Designing a minibinder against p-hydroxyphenylacetate hydroxylase

The target was p-hydroxyphenylacetate hydroxylase, a bacterial enzyme from Pseudomonadota, or possibly one domain of it. Its site combined helices, strands and loops, with many aromatic side chains and several basic ones.

Target sequence: MKQANPLLEKLQTILPTIAKNAAQAEQDRTPPEENIRLLKEIGFFRAFQPKAYGGSEISLPEFADCVAALAGACGGTAWGASLLATHNHQMAMFSKQAQDEFWGDYADATASSSIAPFGKIEETEGGVIFNGDMRWSSGCDHADWAILGFNRFDEDGNKVYCFGVVPRQQYKIVDDWYAAGMKSSGTKTLELRDVFIPEHRIETAKGMMEGYSAGFDLYPDSDIYYTPYRPYFACGFAAIS

Starting binder, 78 residues: SSEEDKIQAEEVASDIVQVVGFMDPEEAKESVKEILILALEEGIDISKVAEIIVELGKKYNLDEVVEIVKEEIKKLKQ

Predicted starting complex, target first:
Amino acid sequence: MKQANPLLEKLQTILPTIAKNAAQAEQDRTPPEENIRLLKEIGFFRAFQPKAYGGSEISLPEFADCVAALAGACGGTAWGASLLATHNHQMAMFSKQAQDEFWGDYADATASSSIAPFGKIEETEGGVIFNGDMRWSSGCDHADWAILGFNRFDEDGNKVYCFGVVPRQQYKIVDDWYAAGMKSSGTKTLELRDVFIPEHRIETAKGMMEGYSAGFDLYPDSDIYYTPYRPYFACGFAAIS
Amino acid sequence: SSEEDKIQAEEVASDIVQVVGFMDPEEAKESVKEILILALEEGIDISKVAEIIVELGKKYNLDEVVEIVKEEIKKLKQ
Repeated sequence: MKQANPLLEKLQTILPTIAKNAAQAEQDRTPPEENIRLLKEIGFFRAFQPKAYGGSEISLPEFADCVAALAGACGGTAWGASLLATHNHQMAMFSKQAQDEFWGDYADATASSSIAPFGKIEETEGGVIFNGDMRWSSGCDHADWAILGFNRFDEDGNKVYCFGVVPRQQYKIVDDWYAAGMKSSGTKTLELRDVFIPEHRIETAKGMMEGYSAGFDLYPDSDIYYTPYRPYFACGFAAIS
Repeated sequence: SSEEDKIQAEEVASDIVQVVGFMDPEEAKESVKEILILALEEGIDISKVAEIIVELGKKYNLDEVVEIVKEEIKKLKQ
């Protein structure tokens, strides 16, 4: 049976414009606003968003074909945009309350990430106070949220690897990515200072990997949420670029 | 736990692949060193990071990444 890919068909109509903008992406050091707007209009960032919020929940092979086509037009746009789109799979593993905050008022919201556990936290009432220079966050100029990695410690002193999400207004983007190859990806540092992250915006990596995060069971009929999160899932798509 | 340690090592490996894949070689080596030092500070097993990168190198044909990481880990263990 021939596999239909409606997103790829739509993407092909905007590839000439994205290719035309590739030099501007390199000069601007981030994917051009026009490229992101066009991708948003065709539903590219809806690929792994839950249908409950208007997402399309397409298959991994369908998305991979789209990333390959996009990379042929502009590698930096493909890198940054594919990560923003695939982070929505991880966003769906957070609590229902967190997801309502992500997508309730703005259904096209996306997140950038820096999820290696390099953030530092202090425990406080109702959550944590987070500090860090969270490096290598691709596409972050265009994201509405950030997914951040850190370690907590349980009552027995065991390390617990966690992800927290914060809205764009709570971090500063520092452009320290001057590598010659992929300036157009918009890979930058997220600076966070004394940022409160409430418990409902925190999940454990183990919970996401083993299928017991707060969001995991919300979508039992979906073809894409029966698979738990894997740390390098997004990297695999970006590597195609 | 060993599963937690593996997950952290996988994410560190992902950061390294991103850096080496898209930086000038000299800048990539310095960034790889920085990432590995941060991982050590967090108690992450950098030998496990190297194992994951070897596996990724086979899957995605990233021989240059594998060689840079092996070299930088060797330097840190001296």

All structures and outcomes here were computed rather than measured, with each change judged by how convincing the predicted interface looked.

The binder's first helix lay along the site, from the target's Y161 to its W79, while the second met the target's F118 and W136. Each round changed the binder and compared it with the incumbent, the best design up to that point.

The first variant, E4D/D5L, was predicted to bind far more weakly than the starting design. The binder's E4 had hydrogen-bonded to the backbone of target Y161, and its D5 had grazed target K159. The variant found no reliable placement. Aspartate may have been too short for that bond, and leucine removed a negative charge beside a lysine, but the two effects could not be separated.

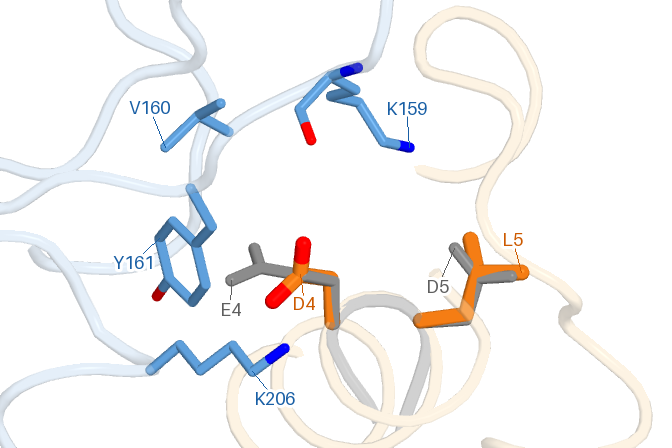
E4D/D5L laid onto the earlier pose near target K159, V160 and Y161, with old side chains gray, new ones orange and target residues blue. Throughout, dashed lines are the polar contacts of just the one model drawn; only those that persist from model to model count as bonds in the text.

Q8A/L38D was modelled next, and it appeared to impair binding severely. The binder's Q8 had rested on target P117, K159 and Y161 and hydrogen-bonded to N151 and K159, while its L38 lay against target F118. Again no convincing complex emerged. Alanine gave up the hydrogen bonds and aspartate put a charge against an aromatic ring, and either could have been responsible.

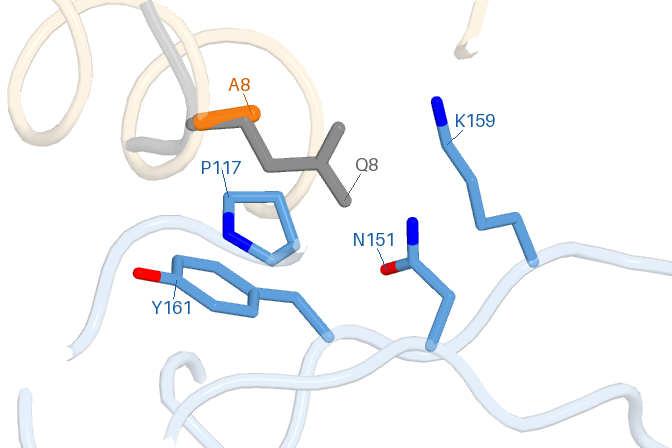
Q8A laid onto the earlier pose, with target P117, N151, K159 and Y161.

E11L/E42N came out worse than the incumbent in the prediction. The binder shifted, and position 11 traded target I115 and P231 for Y161 and F163. The binder's E42 had formed a salt bridge with target K120 and hydrogen bonds with N151 and K159, whereas asparagine simply leaned on F118. Losing that polar anchor was a plausible cause.

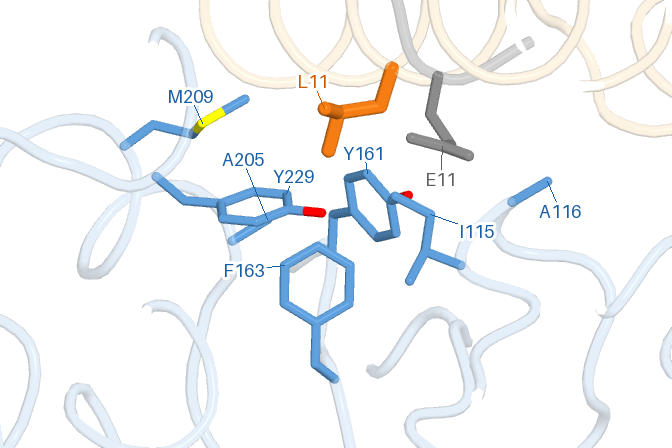
E11L among target I115, Y161, F163 and Y229.

The predicted effect of Q8W was a large reduction in binding. Tryptophan could not reproduce glutamine's hydrogen bonding to target N151 and K159, and the binder had no dependable pose. The bulky ring probably fitted poorly between target P117 and Y161.

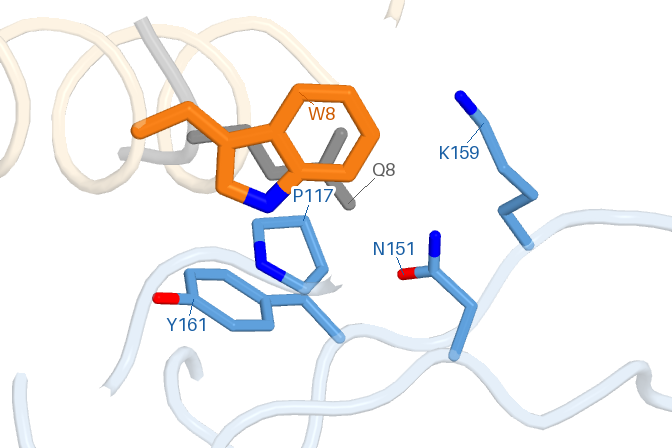
Q8W beside target P117, N151, K159 and Y161.

With D5R present, the binder's hold was expected to loosen greatly. Aspartate had only brushed target K159, yet the arginine variant could not be placed with confidence. So light a contact hardly explained this, though both substitutions tried here removed a negative charge near that lysine.

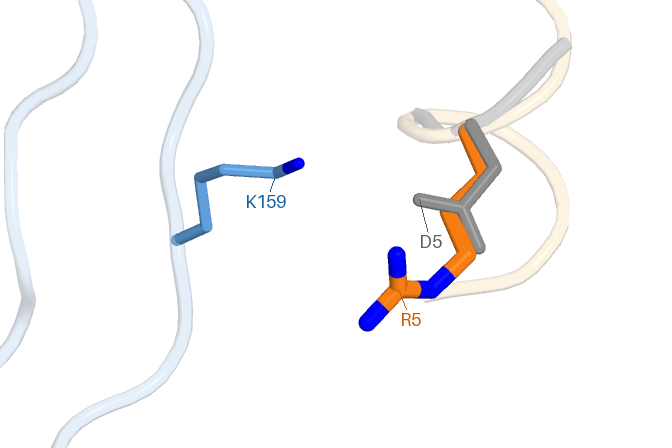
D5R laid onto the earlier pose, next to target K159.

D15Q stabilized the modelled complex and became the incumbent. Aspartate had sat at the margins of target A116, F118 and W136, whereas glutamine settled against W136, as did the binder's S31. A longer, uncharged side chain presumably suited these nonpolar surroundings, where a carboxylate would shed water for little return.

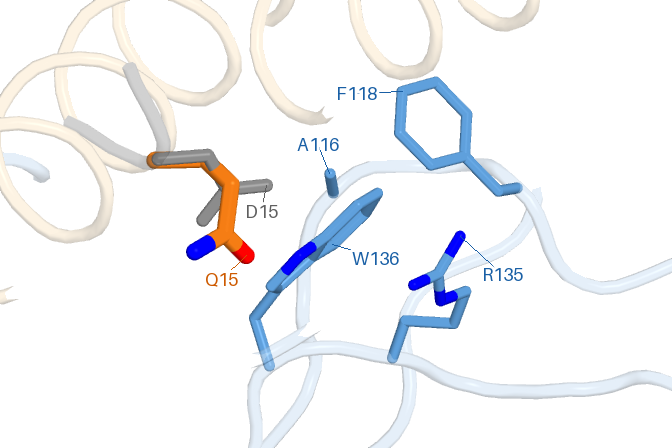
D15Q with target A116, F118, R135 and W136.

Against the new incumbent, E11T/E42R was predicted to bind much more weakly. The binder's E11 had touched target I115, Y161 and P231 and hydrogen-bonded to Y229. The variant adopted a different pose, with T11 on target W79 and R42 bonded to S241. Arginine in place of the glutamate paired with target K120 could have repelled the binder, though threonine may have contributed.

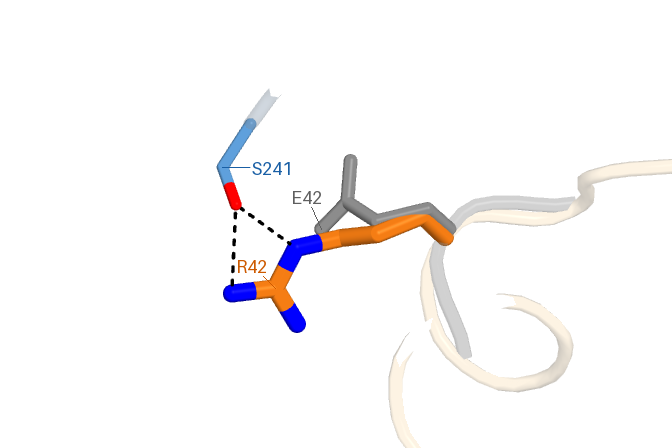
E42R near target S241, with the old binder laid onto the new pose.

Modelling I7K/Q8K suggested impaired binding. The binder's I7 had nestled against target Y161, K206 and M209, with Q8 still bonded to N151 and K159. In another altered pose, K7 met target S184 and S185, and K8 bonded to the backbone of S241. Positive charges were probably unwelcome beside the target's K206 and K159.

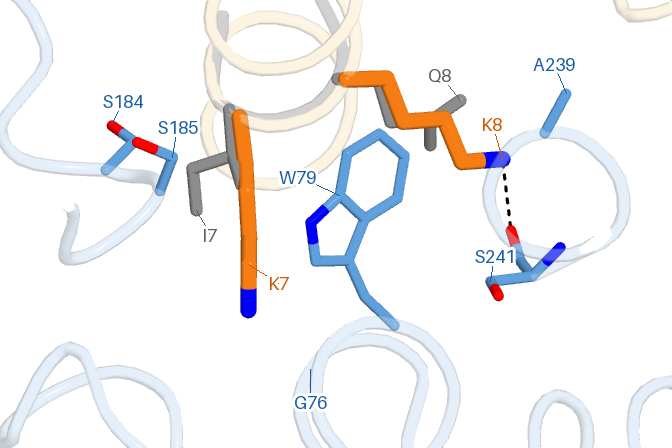
I7K/Q8K near target S184, S185 and S241, with the old binder laid onto the new pose.

E11F/E27Y was predicted to be better than the incumbent and replaced it. Phenylalanine gave up the hydrogen bond to target Y229 but lay among I115, Y161, F163, Y229 and P231, a hydrophobic pocket well matched to a ring. Position 27 stayed peripheral, moving from the edge of target A180 and G181 to that of Y178. The contacts pointed to F11, although neither change was tested alone.

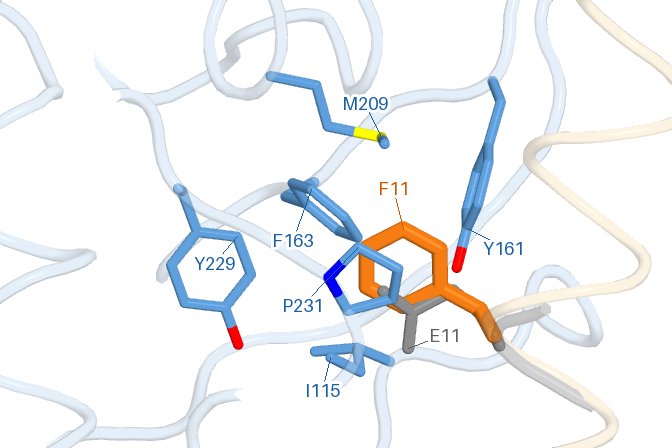
E11F among target I115, Y161, F163, Y229 and P231.

The computed effect of F11W was about neutral, so phenylalanine stayed. Tryptophan kept the pocket contacts and also reached target M209 and R230, but the binder's I7 left target Y161 and its Q8 left P117. The larger ring seemed to fit at some cost to its neighbours.

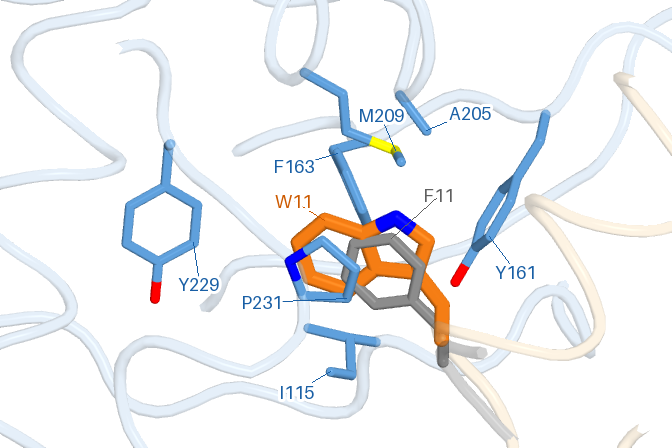
F11W among target I115, Y161, F163, M209 and Y229.

Given Q18I/V19A, the binder's hold was expected to tighten, and both changes were carried forward. Glutamine had rested on target W79, while isoleucine reached the nonpolar L83 and C235. Alanine kept valine's contact with target W136. The binder's Q15 also gained hydrogen bonds to the backbone of target I115 and A116. Better hydrophobic matching and a smaller side chain at 19 may together have let the helix seat more closely.

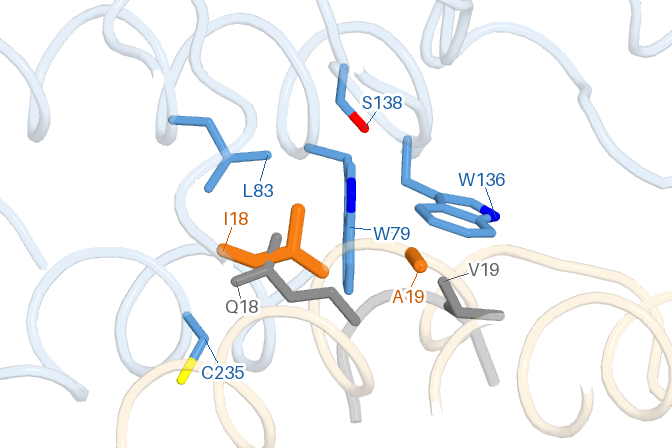
Q18I/V19A with target W79, L83, W136 and C235.

V17N/A39M strongly destabilized the predicted complex. Asparagine all but lost valine's contact with target C235, while methionine pressed against target F118, which alanine had only skimmed. The binder's Q15 also stopped resting on target A116. A polar group at a hydrophobic contact, or crowding near F118, might have been the cause.

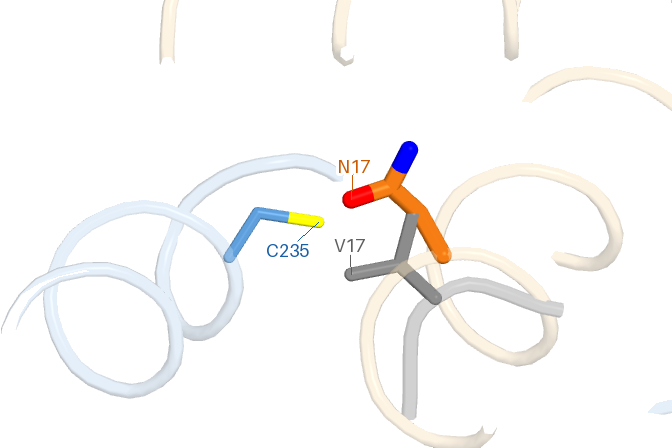
V17N beside target C235.

The Q15L/S31A variant was predicted to bind more weakly than the incumbent. Leucine lay on target W136 but could not make glutamine's bonds to the backbone of I115 and A116. Alanine lost serine's hydrogen bond and contact with target W136, and scarcely reached W177. Here, greater hydrophobicity apparently failed to repay the lost polar interactions.

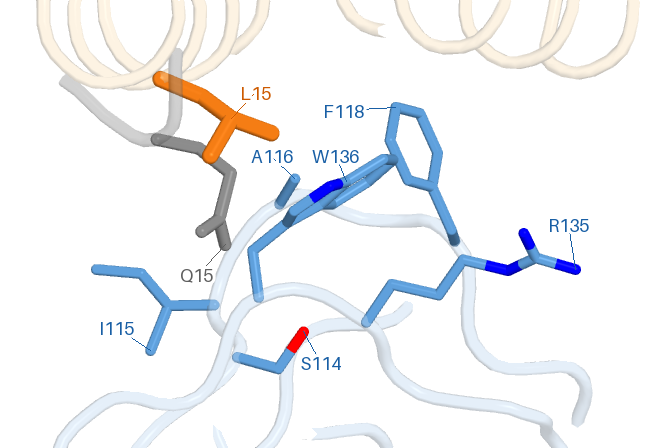
Q15L with target I115, A116, F118 and W136.

When S14Y/S31I was modelled, binding appeared essentially unaffected, and the incumbent stood. Tyrosine exchanged serine's bond to the backbone of target P231 for contacts with P231, F233 and F237, while the binder's E10 and V17 lost their earlier partners. Isoleucine stayed on target W136 without a hydrogen bond. Gains and losses may have cancelled, and the bond from S31 looked dispensable, making Q15L the likelier problem in the previous round.

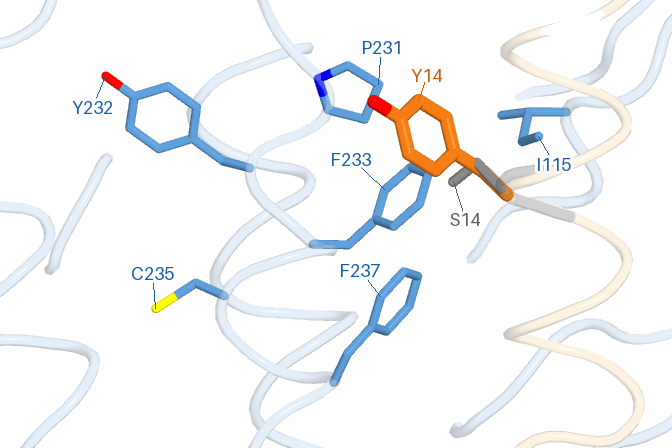
S14Y near target P231, Y232, F233 and F237.

F11L was roughly equivalent to the incumbent in the prediction and was not adopted. Leucine retained target Y161, F163, Y229 and P231, though not I115 or M209. The pocket evidently accepted an aliphatic side chain too, which cast suspicion on E42N in the earlier E11L/E42N variant.

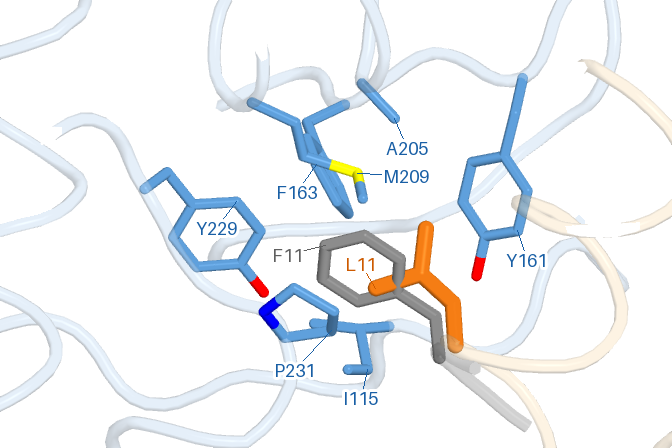
F11L among target I115, Y161, F163, Y229 and P231.

For E34G/I35N, the predicted effect was a reduction in binding. Glycine removed the binder's salt bridge to target R135 and most of that position's contact with W136. Asparagine kept target W136 but lost isoleucine's contact with F118. Both losses could have mattered, as could glycine's tendency to weaken a helix.

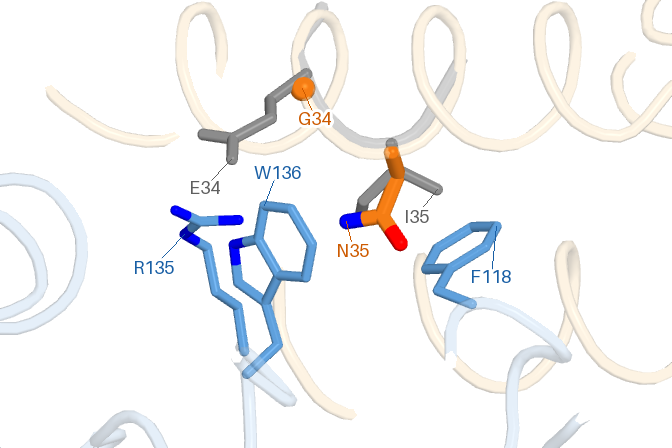
E34G/I35N with target F118, R135 and W136.

With Q8A/S14Y in place, the binder's grip was expected to hold about steady, and the incumbent remained. Alanine touched only target Y161, without glutamine's hydrogen bonds, while tyrosine again traded its predecessor's backbone bond for contact with target F233 and F237. Q8A was therefore tolerable in this setting. That made L38D the stronger suspect in Q8A/L38D, although the surrounding sequence had changed since then.

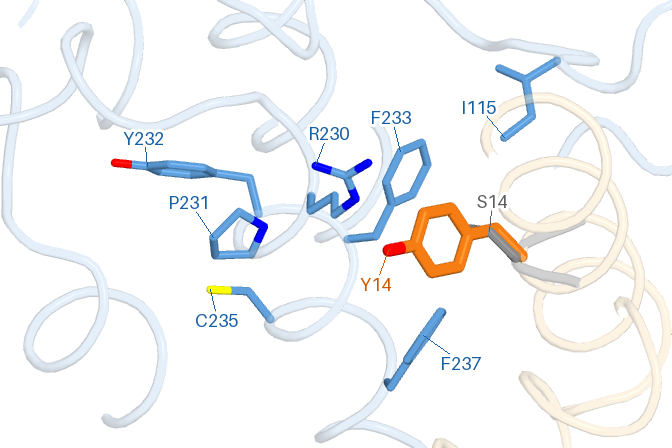
S14Y with target P231, Y232, F233 and F237.

The best design overall carried E11F/D15Q/Q18I/V19A/E27Y. It was predicted to bind far better than the start, with a confidently modelled interface.

Final binder: SSEEDKIQAEFVASQIVIAVGFMDPEYAKESVKEILILALEEGIDISKVAEIIVELGKKYNLDEVVEIVKEEIKKLKQ

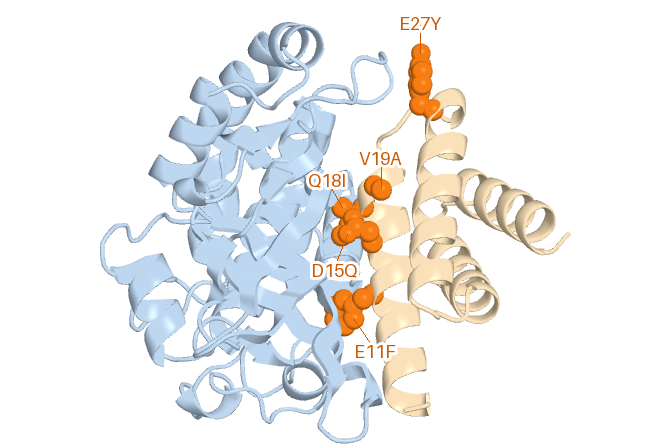
The whole final complex, with the target pale blue, the binder pale orange and side chains that differ from the start as orange spheres.

For this target, the predictions favored a hydrophobic face on the binder's first helix. Position 11 suited phenylalanine, tryptophan or leucine in the pocket around target Y161, F163 and Y229. The best design also placed I7 against target M209, V17 and I18 by C235, a small A19 by W136, and I35 and L38 over F118. At binder position 15, glutamine was preferred, probably because it could bond to the target's backbone without burying a charge.

Around that core, the predictions favored keeping the binder's acidic residues: E4 at the backbone of target Y161, D5 by K159, E34 by R135 and E42 by K120. Binder positions 14 and 31 seemed more forgiving. The things to avoid were positive charge facing the target's lysines, tryptophan at binder position 8, and polar replacements for the hydrophobic contacts, although much of that evidence came from paired changes.